Redesigning a minibinder against a DUF4143 domain-containing protein

The target was a DUF4143 domain-containing protein from Bacillota.

Target sequence: MDIKRETLNRYINILMDAKIIYECKRFDLKSKKSINGEQKYYLSDMGFYFATNTDNRINYGPALENVVFNYAKSKGYDISIGRIGKLECDFIMRDNMNNYGYVQVTMTTMLNRETEDLEYAPLEMIKDNYPKYVLTRNDMIQKRNGIIHENIPQFMAAGKLF

Starting binder sequence: NEDEEEAERIERMLRKAKKQAKKFLRRERRAAGNDEVSEEDIERLALLQAIAVNLWQVGQEPDGLDTERGMDRFAVALDRVLN

Modelled complex:
Amino acid sequence: MDIKRETLNRYINILMDAKIIYECKRFDLKSKKSINGEQKYYLSDMGFYFATNTDNRINYGPALENVVFNYAKSKGYDISIGRIGKLECDFIMRDNMNNYGYVQVTMTTMLNRETEDLEYAPLEMIKDNYPKYVLTRNDMIQKRNGIIHENIPQFMAAGKLF
Amino acid sequence: NEDEEEAERIERMLRKAKKQAKKFLRRERRAAGNDEVSEEDIERLALLQAIAVNLWQVGQEPDGLDTERGMDRFAVALDRVLN
Repeated sequence: MDIKRETLNRYINILMDAKIIYECKRFDLKSKKSINGEQKYYLSDMGFYFATNTDNRINYGPALENVVFNYAKSKGYDISIGRIGKLECDFIMRDNMNNYGYVQVTMTTMLNRETEDLEYAPLEMIKDNYPKYVLTRNDMIQKRNGIIHENIPQFMAAGKLF
Repeated sequence: NEDEEEAERIERMLRKAKKQAKKFLRRERRAAGNDEVSEEDIERLALLQAIAVNLWQVGQEPDGLDTERGMDRFAVALDRVLN
């Protein structure tokens, strides 16, 4: 393999400039600073993946996460990945007023207690009064520690904000 | 073998990306009052889409792009798309 790091970064920058991908940086809630070098990338249109995918084994979790990212982008949010000590929440949605919404995205939390606990844990560690969301594909809504559980298609079709 | 299977997968991916790029560019060109779409632009956009999807897929693994291993996996995917 002869492709150098500079070449990889050049392609990443080309993709960002063309708005084919978005960069999402991690934000440390303790220090209240963005973390350089640990960014994640999201497709600006999941159609790129679905139109070109030839693998029969689709990982729907990451695709669902990206759909929520793109929805939040369309609503004008500044988006980060939340770092809370050793845990991460999928997104911090920051609005024009610098208010935060904390978001976990998963297919379901209702299969077993261990899965539910893993999804809720990062949100339950956040002690401020900003709203906290678990967004899923579940039709049934659960109530846990004041955290807002919403069905993703319904949330998006209703045009809800964080 | 796995090398031949991966090369065939990349080729199929690139063919699908070309179709999608052509549709996208035709729509954009009509909106701008021009119905011409160059083959060079189709191929360039298709290549960028394939690179982006591979970057995104590597980033979904536990190590993601945070590690040297993740960047090496992206480099392998990029090399296969360009060749």

All structures and binding outcomes here were computed, and none was measured.

When Leu48Phe/Ile51Tyr was applied to the starting binder, contact with the target was predicted to weaken sharply. In the binder's second helix, Leu48 had rested against target Ile14, Leu15 and Ile20, and Ile51 against target Tyr11. The candidate could not be placed reliably, perhaps because two aromatic rings were too bulky for this hydrophobic patch. The starting design remained the parent, the best so far and the basis for the next candidate.

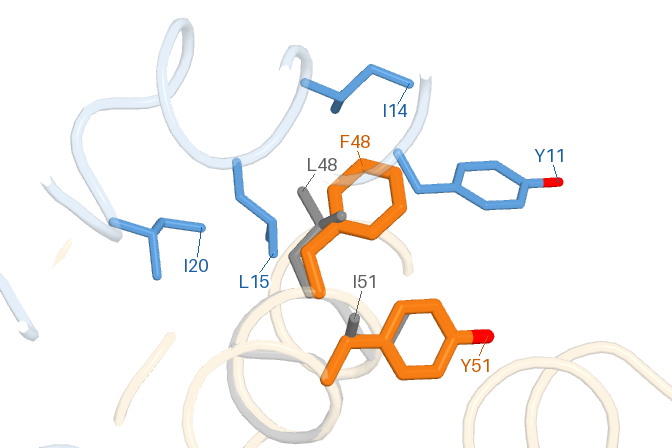
Leu48Phe/Ile51Tyr, with old side chains in gray, new ones in orange, and target Tyr11, Ile14, Leu15 and Ile20 in blue. These views use one predicted model apiece and draw its polar contacts as dashes; the text follows the consensus of the predictions, so the two can differ.

According to the model, Lys16Gln/Val53Asp likely diminished binding greatly. Lys16, in the binder's first helix, had touched target Thr52 and Thr54, while Val53, in the second, lay against target Phe48 and Tyr49. No dependable complex emerged. Burying a charged aspartate against aromatic rings was a plausible cause, though neither substitution was tested alone.

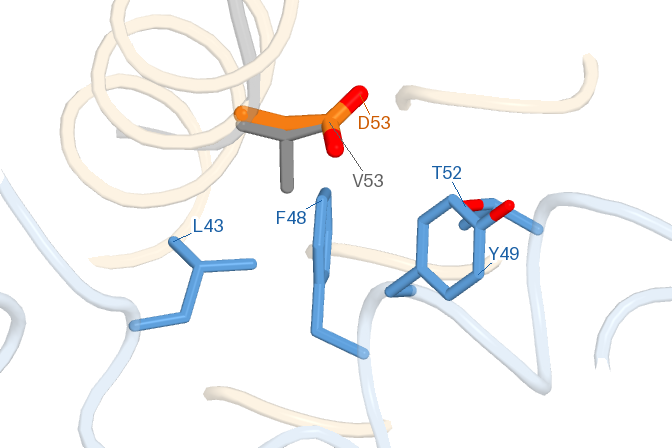
Val53Asp beside target Leu43, Phe48, Tyr49 and Thr52.

With Lys16Asn/Gln60Phe, the modelled complex seemed more loosely bound. Asn16 traded the target's threonines for a hydrogen bond to the backbone of Ala51. Phe60, in the second helix, kept the glutamine's contact with target Pro62 and also reached Lys40, Tyr42 and Glu65. The added contacts did not rescue the pair, possibly because a nonpolar ring suited those charged neighbours poorly.

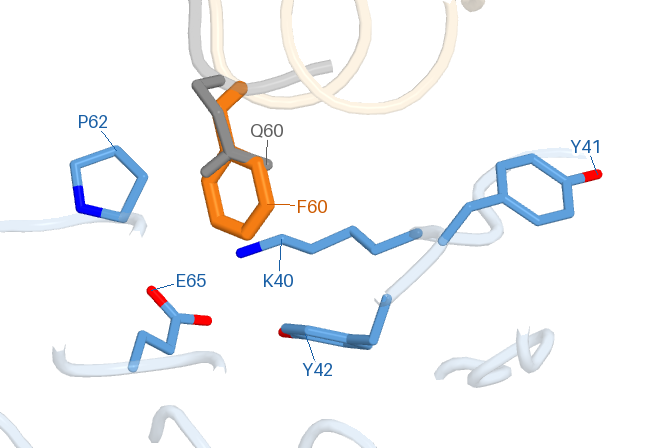
Gln60Phe among target Lys40, Tyr42, Pro62 and Glu65.

Met13Ile/Ala75Lys appeared to impair predicted binding severely. Binder Met13 had met target Thr52 from the first helix, and Ala75 had met target Leu8 from the third. A long, charged lysine may not have fitted where a methyl group sat, but the candidate's placement was too uncertain to single out either change.

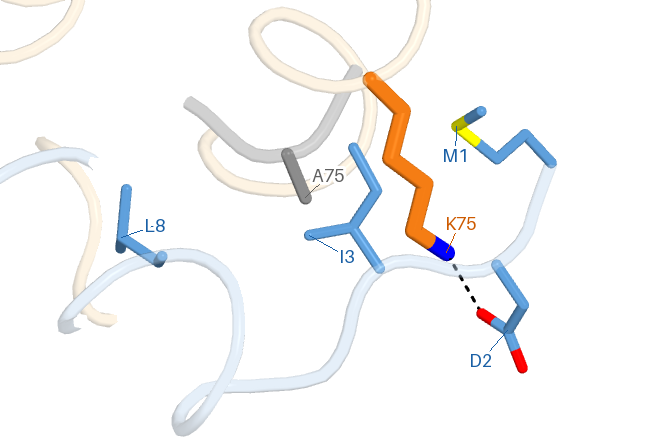
Ala75Lys near target Met1, Asp2, Ile3 and Leu8.

For the Arg9Asn variant, computed binding probably deteriorated. This first-helix position only grazed target Thr54 before and after, so local contacts did not explain the result. Farther away, binder Leu55 lost target Tyr41 and binder Phe74 lost target Ile12, although binder Ala75 gained target Ile3.

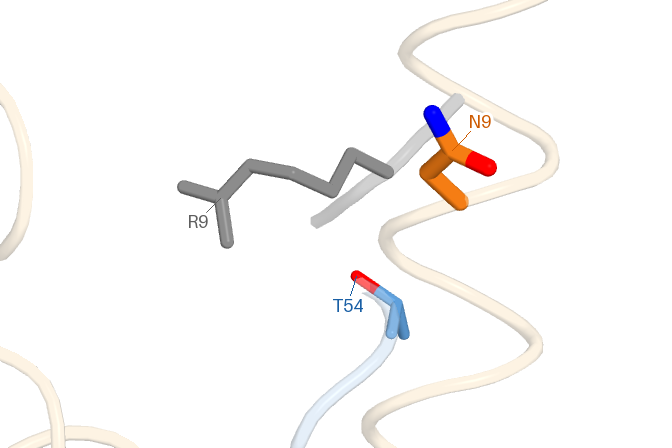
Arg9Asn with target Thr54.

Once the binder acquired Leu48Met/Gln57Met, the complex was expected to be about as stable as before. Met48 kept target Leu15 and Ile20 but let go of Ile14. Further along the second helix, Met57 settled against target Tyr49, which the glutamine had only brushed. A small loss and a small gain may have cancelled, and neither substitution was kept.

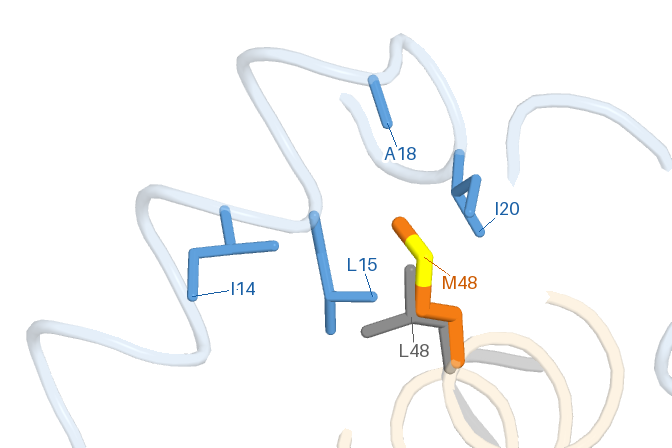
Leu48Met beside target Ile14, Leu15, Ala18 and Ile20.

When Arg9Tyr was applied, the predicted hold on the target weakened. The tyrosine made fuller contact with target Thr54 than the arginine had, but binder Phe74 again lost target Ile12. Since both replacements fared worse, the arginine may have helped through its charge or by supporting its own helix.

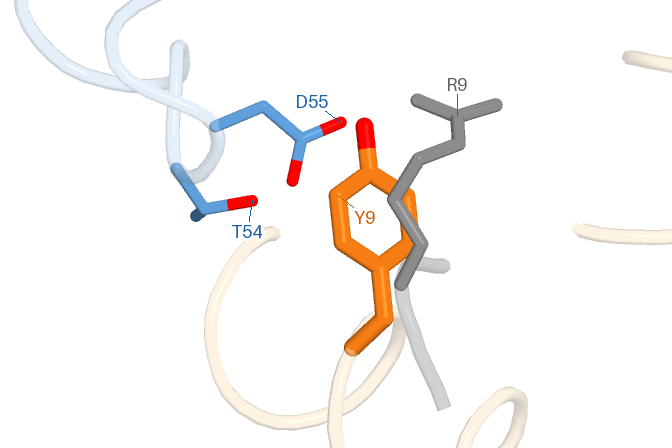
Arg9Tyr near target Thr54 and Asp55.

From what the model said, Trp56Arg/Gln60Ser likely reduced binding by a wide margin. From the second helix, Trp56 had contacted target Tyr42, Leu43, Met46, Tyr49, Pro62 and Ala63 and hydrogen-bonded to Asn66, while binder Gln60 leaned on Pro62. The candidate found no convincing position, plausibly because arginine brought a charge into a largely hydrophobic pocket, though the shorter serine may have contributed.

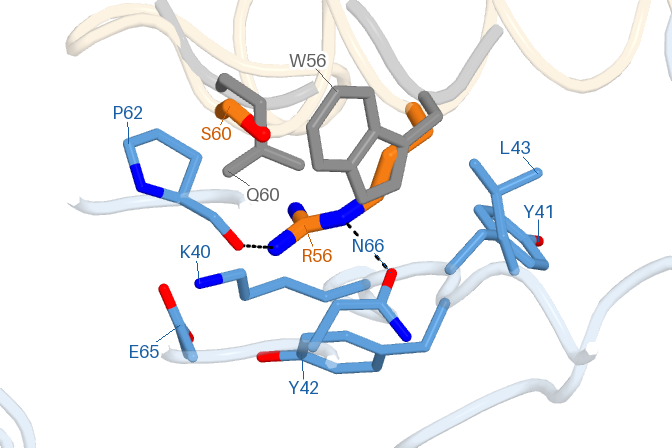
Trp56Arg/Gln60Ser with target Tyr42, Leu43, Pro62 and Asn66.

With Trp56Leu/Met71Tyr, the predicted complex seemed far more loosely bound. Besides removing the tryptophan from its pocket, this replaced a third-helix methionine that had lain against target Arg5 and Leu8. The new contacts could not be trusted. Branched leucine may have fitted the pocket badly, or the tyrosine may have crowded its own site.

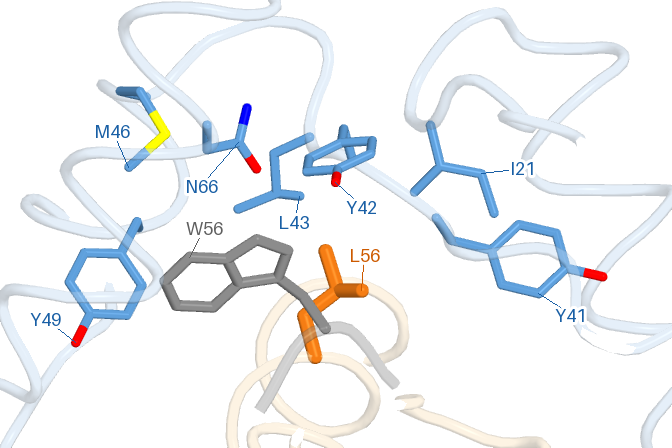
Trp56Leu among target Tyr42, Leu43, Met46, Tyr49 and Asn66.

Asp79Gln appeared to have little effect on computed binding. In the third helix, the aspartate had touched target Met1 and Ile3, and the glutamine retained only Ile3. Neither the negative charge nor the Met1 contact seemed essential, and the parent stayed as it was.

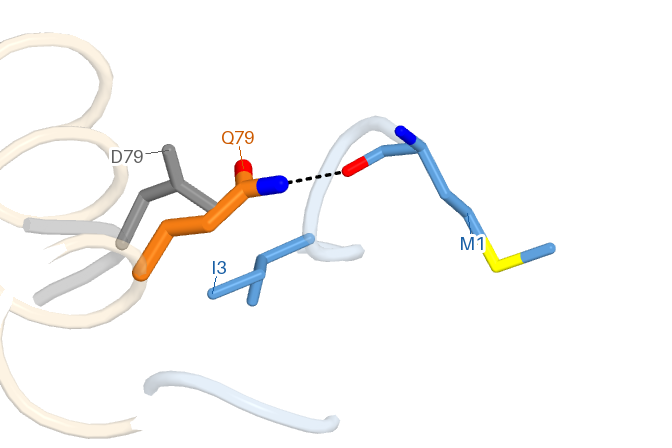
Asp79Gln beside target Met1 and Ile3.

For the Gln20Lys variant, modelled binding probably deteriorated a great deal. Gln20 had sat against target Ala51 from the first helix, and with lysine there the binder had no reliable placement. This spot may accept a neutral polar group more readily than a positive charge, which is costlier to shield from water.

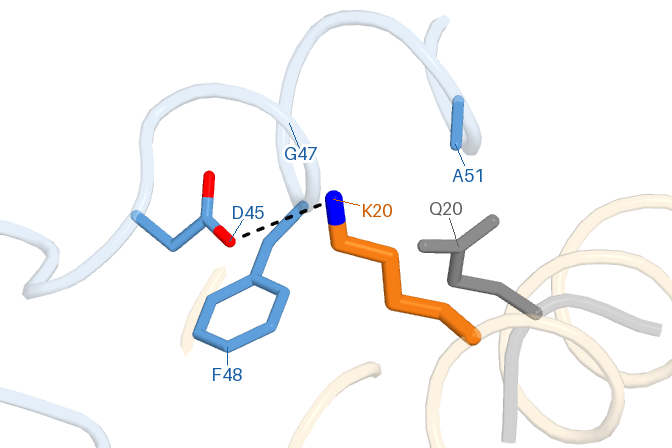
Gln20Lys near target Asp45, Gly47, Phe48 and Ala51.

Once the binder acquired Trp56Met, the complex was predicted to be far more stable. Methionine kept target Leu43, Tyr49 and Pro62 and touched Asn66, giving up the hydrogen bond along with Tyr42, Met46 and Ala63. The whole binder shifted: its Leu47 and Leu48 reached target Tyr11 and its Gln49 hydrogen-bonded to the backbone of target Phe48, while some contacts, including Leu48 with target Ile20, fell away. A slimmer, flexible hydrophobic side chain may have let the second helix seat better. This candidate became the parent.

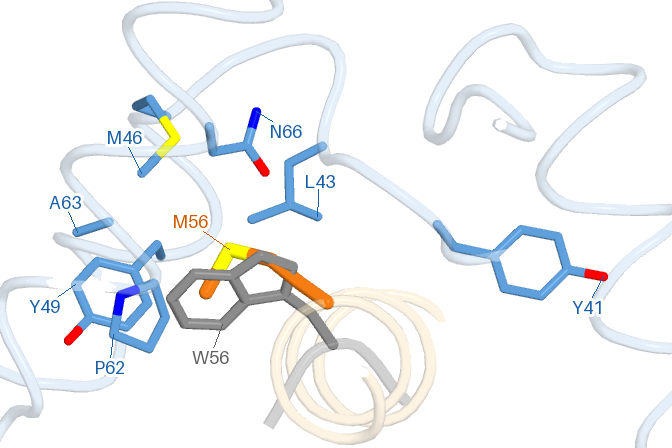
Trp56Met among target Leu43, Met46, Tyr49, Pro62 and Asn66.

When Ala17Gln/Arg44Tyr was applied to that parent, contact with the target was expected to strengthen. In the first helix, Ala17 had scarcely reached target Thr52, whereas Gln17 rested on it and hydrogen-bonded to Asn53. In the second, Tyr44 skimmed target Tyr11 and Ile14, where arginine had made no lasting contact. Binder Gln20, Phe24 and Val53 also gained target Thr52, Ala51 and Leu43, respectively. The amide looked well matched to this polar stretch, but the two effects were not separated. Both substitutions were carried forward alongside Met56.

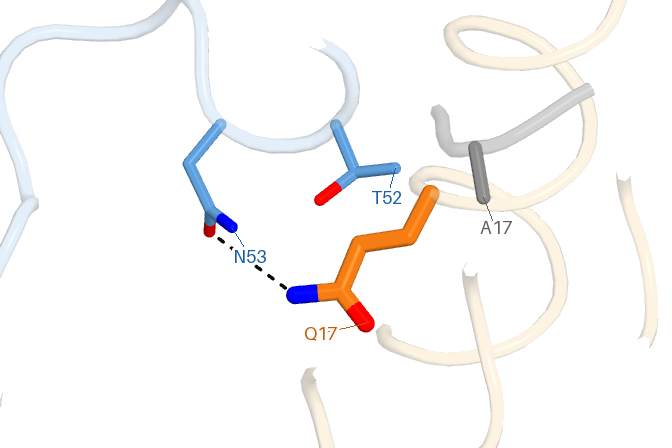
Ala17Gln beside target Thr52 and Asn53, with the old binder laid onto the new pose.

By the model's account, Val37Ile likely left binding about the same. Neither side chain at this binder loop position made steady contact with the target, so the extra carbon presumably had nothing to engage. It was not adopted.

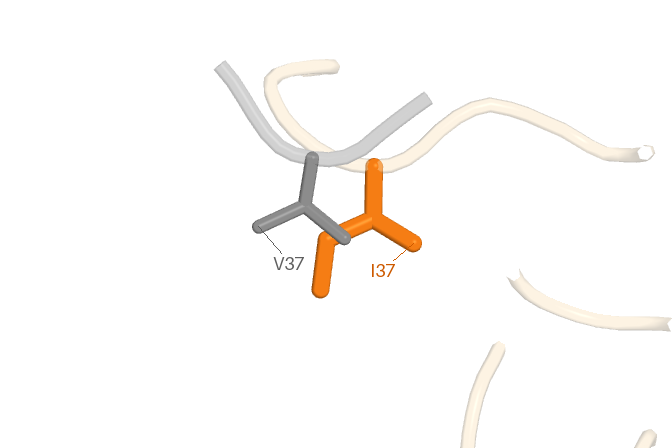
Val37Ile, with no target residue near enough to draw.

With Leu55Glu, the computed complex seemed much more loosely bound. Leu55, in the second helix, had nestled against target Ile12 and Tyr41, and the glutamate version yielded no trustworthy arrangement. A carboxylate there would probably have shed water without finding a compensating partner.

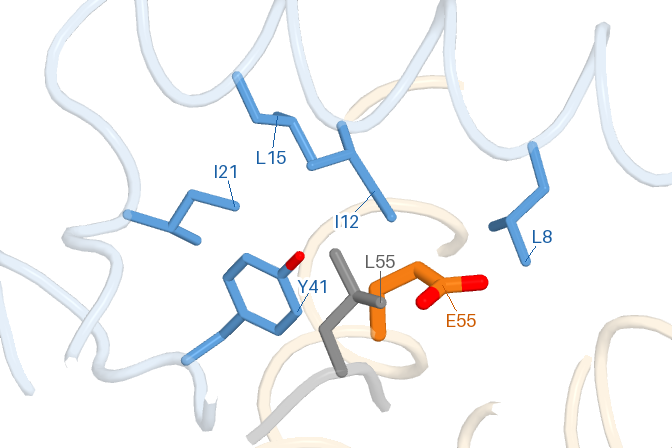
Leu55Glu laid onto the parent's pose, near target Leu8, Ile12, Leu15, Ile21 and Tyr41.

Glu43Asp/Met56Trp appeared to impair modelled binding heavily. Position 43, in the second helix, had no steady target contact in either form. Tryptophan recovered its broad pocket contacts and its hydrogen bond to target Asn66, but the binder shifted. Its Lys16 lost a salt bridge to target Asp55, and its Gln20 and Phe24 left target Thr52 and Ala51. An effect of Asp43 could not be excluded, but the result agreed with the earlier single substitution in favoring methionine.

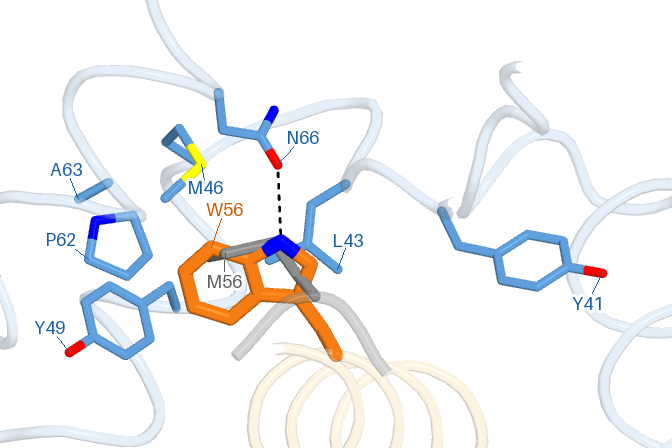
Met56Trp among target Leu43, Met46, Tyr49, Pro62 and Asn66.

For the Phe24Ile variant, predicted binding probably deteriorated. The first-helix phenylalanine had reached target Ala51, while the shorter isoleucine held no consistent contact. Binder Met13 and Lys16 picked up target Thr52, but binder Gln20 lost it, Val53 lost target Leu43, and Asp66 lost its salt bridge to target Arg26. The ring may have helped brace the wider interface, and it was retained.

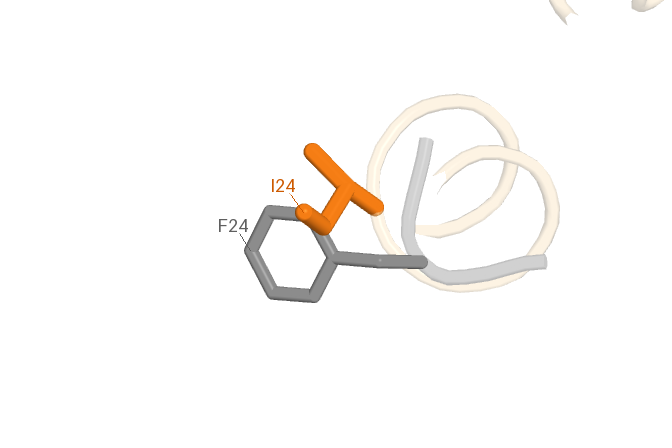
Phe24Ile, with the old binder laid onto the new pose and no target residue near enough to draw.

The best design overall carried Ala17Gln/Arg44Tyr/Trp56Met and was predicted to bind far better than the start, with a confidently modelled interface.

Final binder sequence: NEDEEEAERIERMLRKQKKQAKKFLRRERRAAGNDEVSEEDIEYLALLQAIAVNLMQVGQEPDGLDTERGMDRFAVALDRVLN

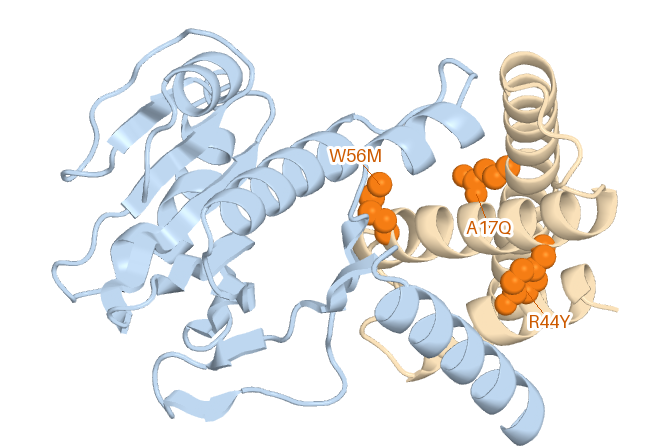
The final complex, with the target pale blue, the binder pale orange and the side chains changed by Ala17Gln/Arg44Tyr/Trp56Met as orange spheres.

The predictions favored an interface built on an aliphatic face of the second helix. Binder Leu47, Leu48, Ile51 and Ala52 covered the target patch around Tyr11 and Leu15, Val53 met target Leu43, Phe48 and Tyr49, and Leu55 met target Ile12 and Tyr41. At position 56, flexible methionine beat tryptophan despite touching less of the pocket, suggesting that the fit of the whole helix mattered more than one residue's contacts.

On the flanks, they favored a largely polar first helix, with Lys16 pairing with target Asp55, glutamines at 17 and 20 near target Thr52, Phe24 reaching target Ala51, and Arg9 left in place. Tyr44 came with Gln17, so their separate worth remained unknown. In the third helix, Met71, Phe74, Ala75 and Leu78 gathered around target Leu8. Acidic binder residues supplied salt bridges, Asp66 to target Arg26, and Glu68 and Asp72 to target Arg5.

The clearest things to avoid were glutamate at binder position 55 and lysine at 20, with a smaller predicted penalty for isoleucine at 24. Charges at 53, 56 or 75, aromatic rings at 48 and 51, and Leu56 with Tyr71 also looked unfavorable, though that evidence came only from paired substitutions.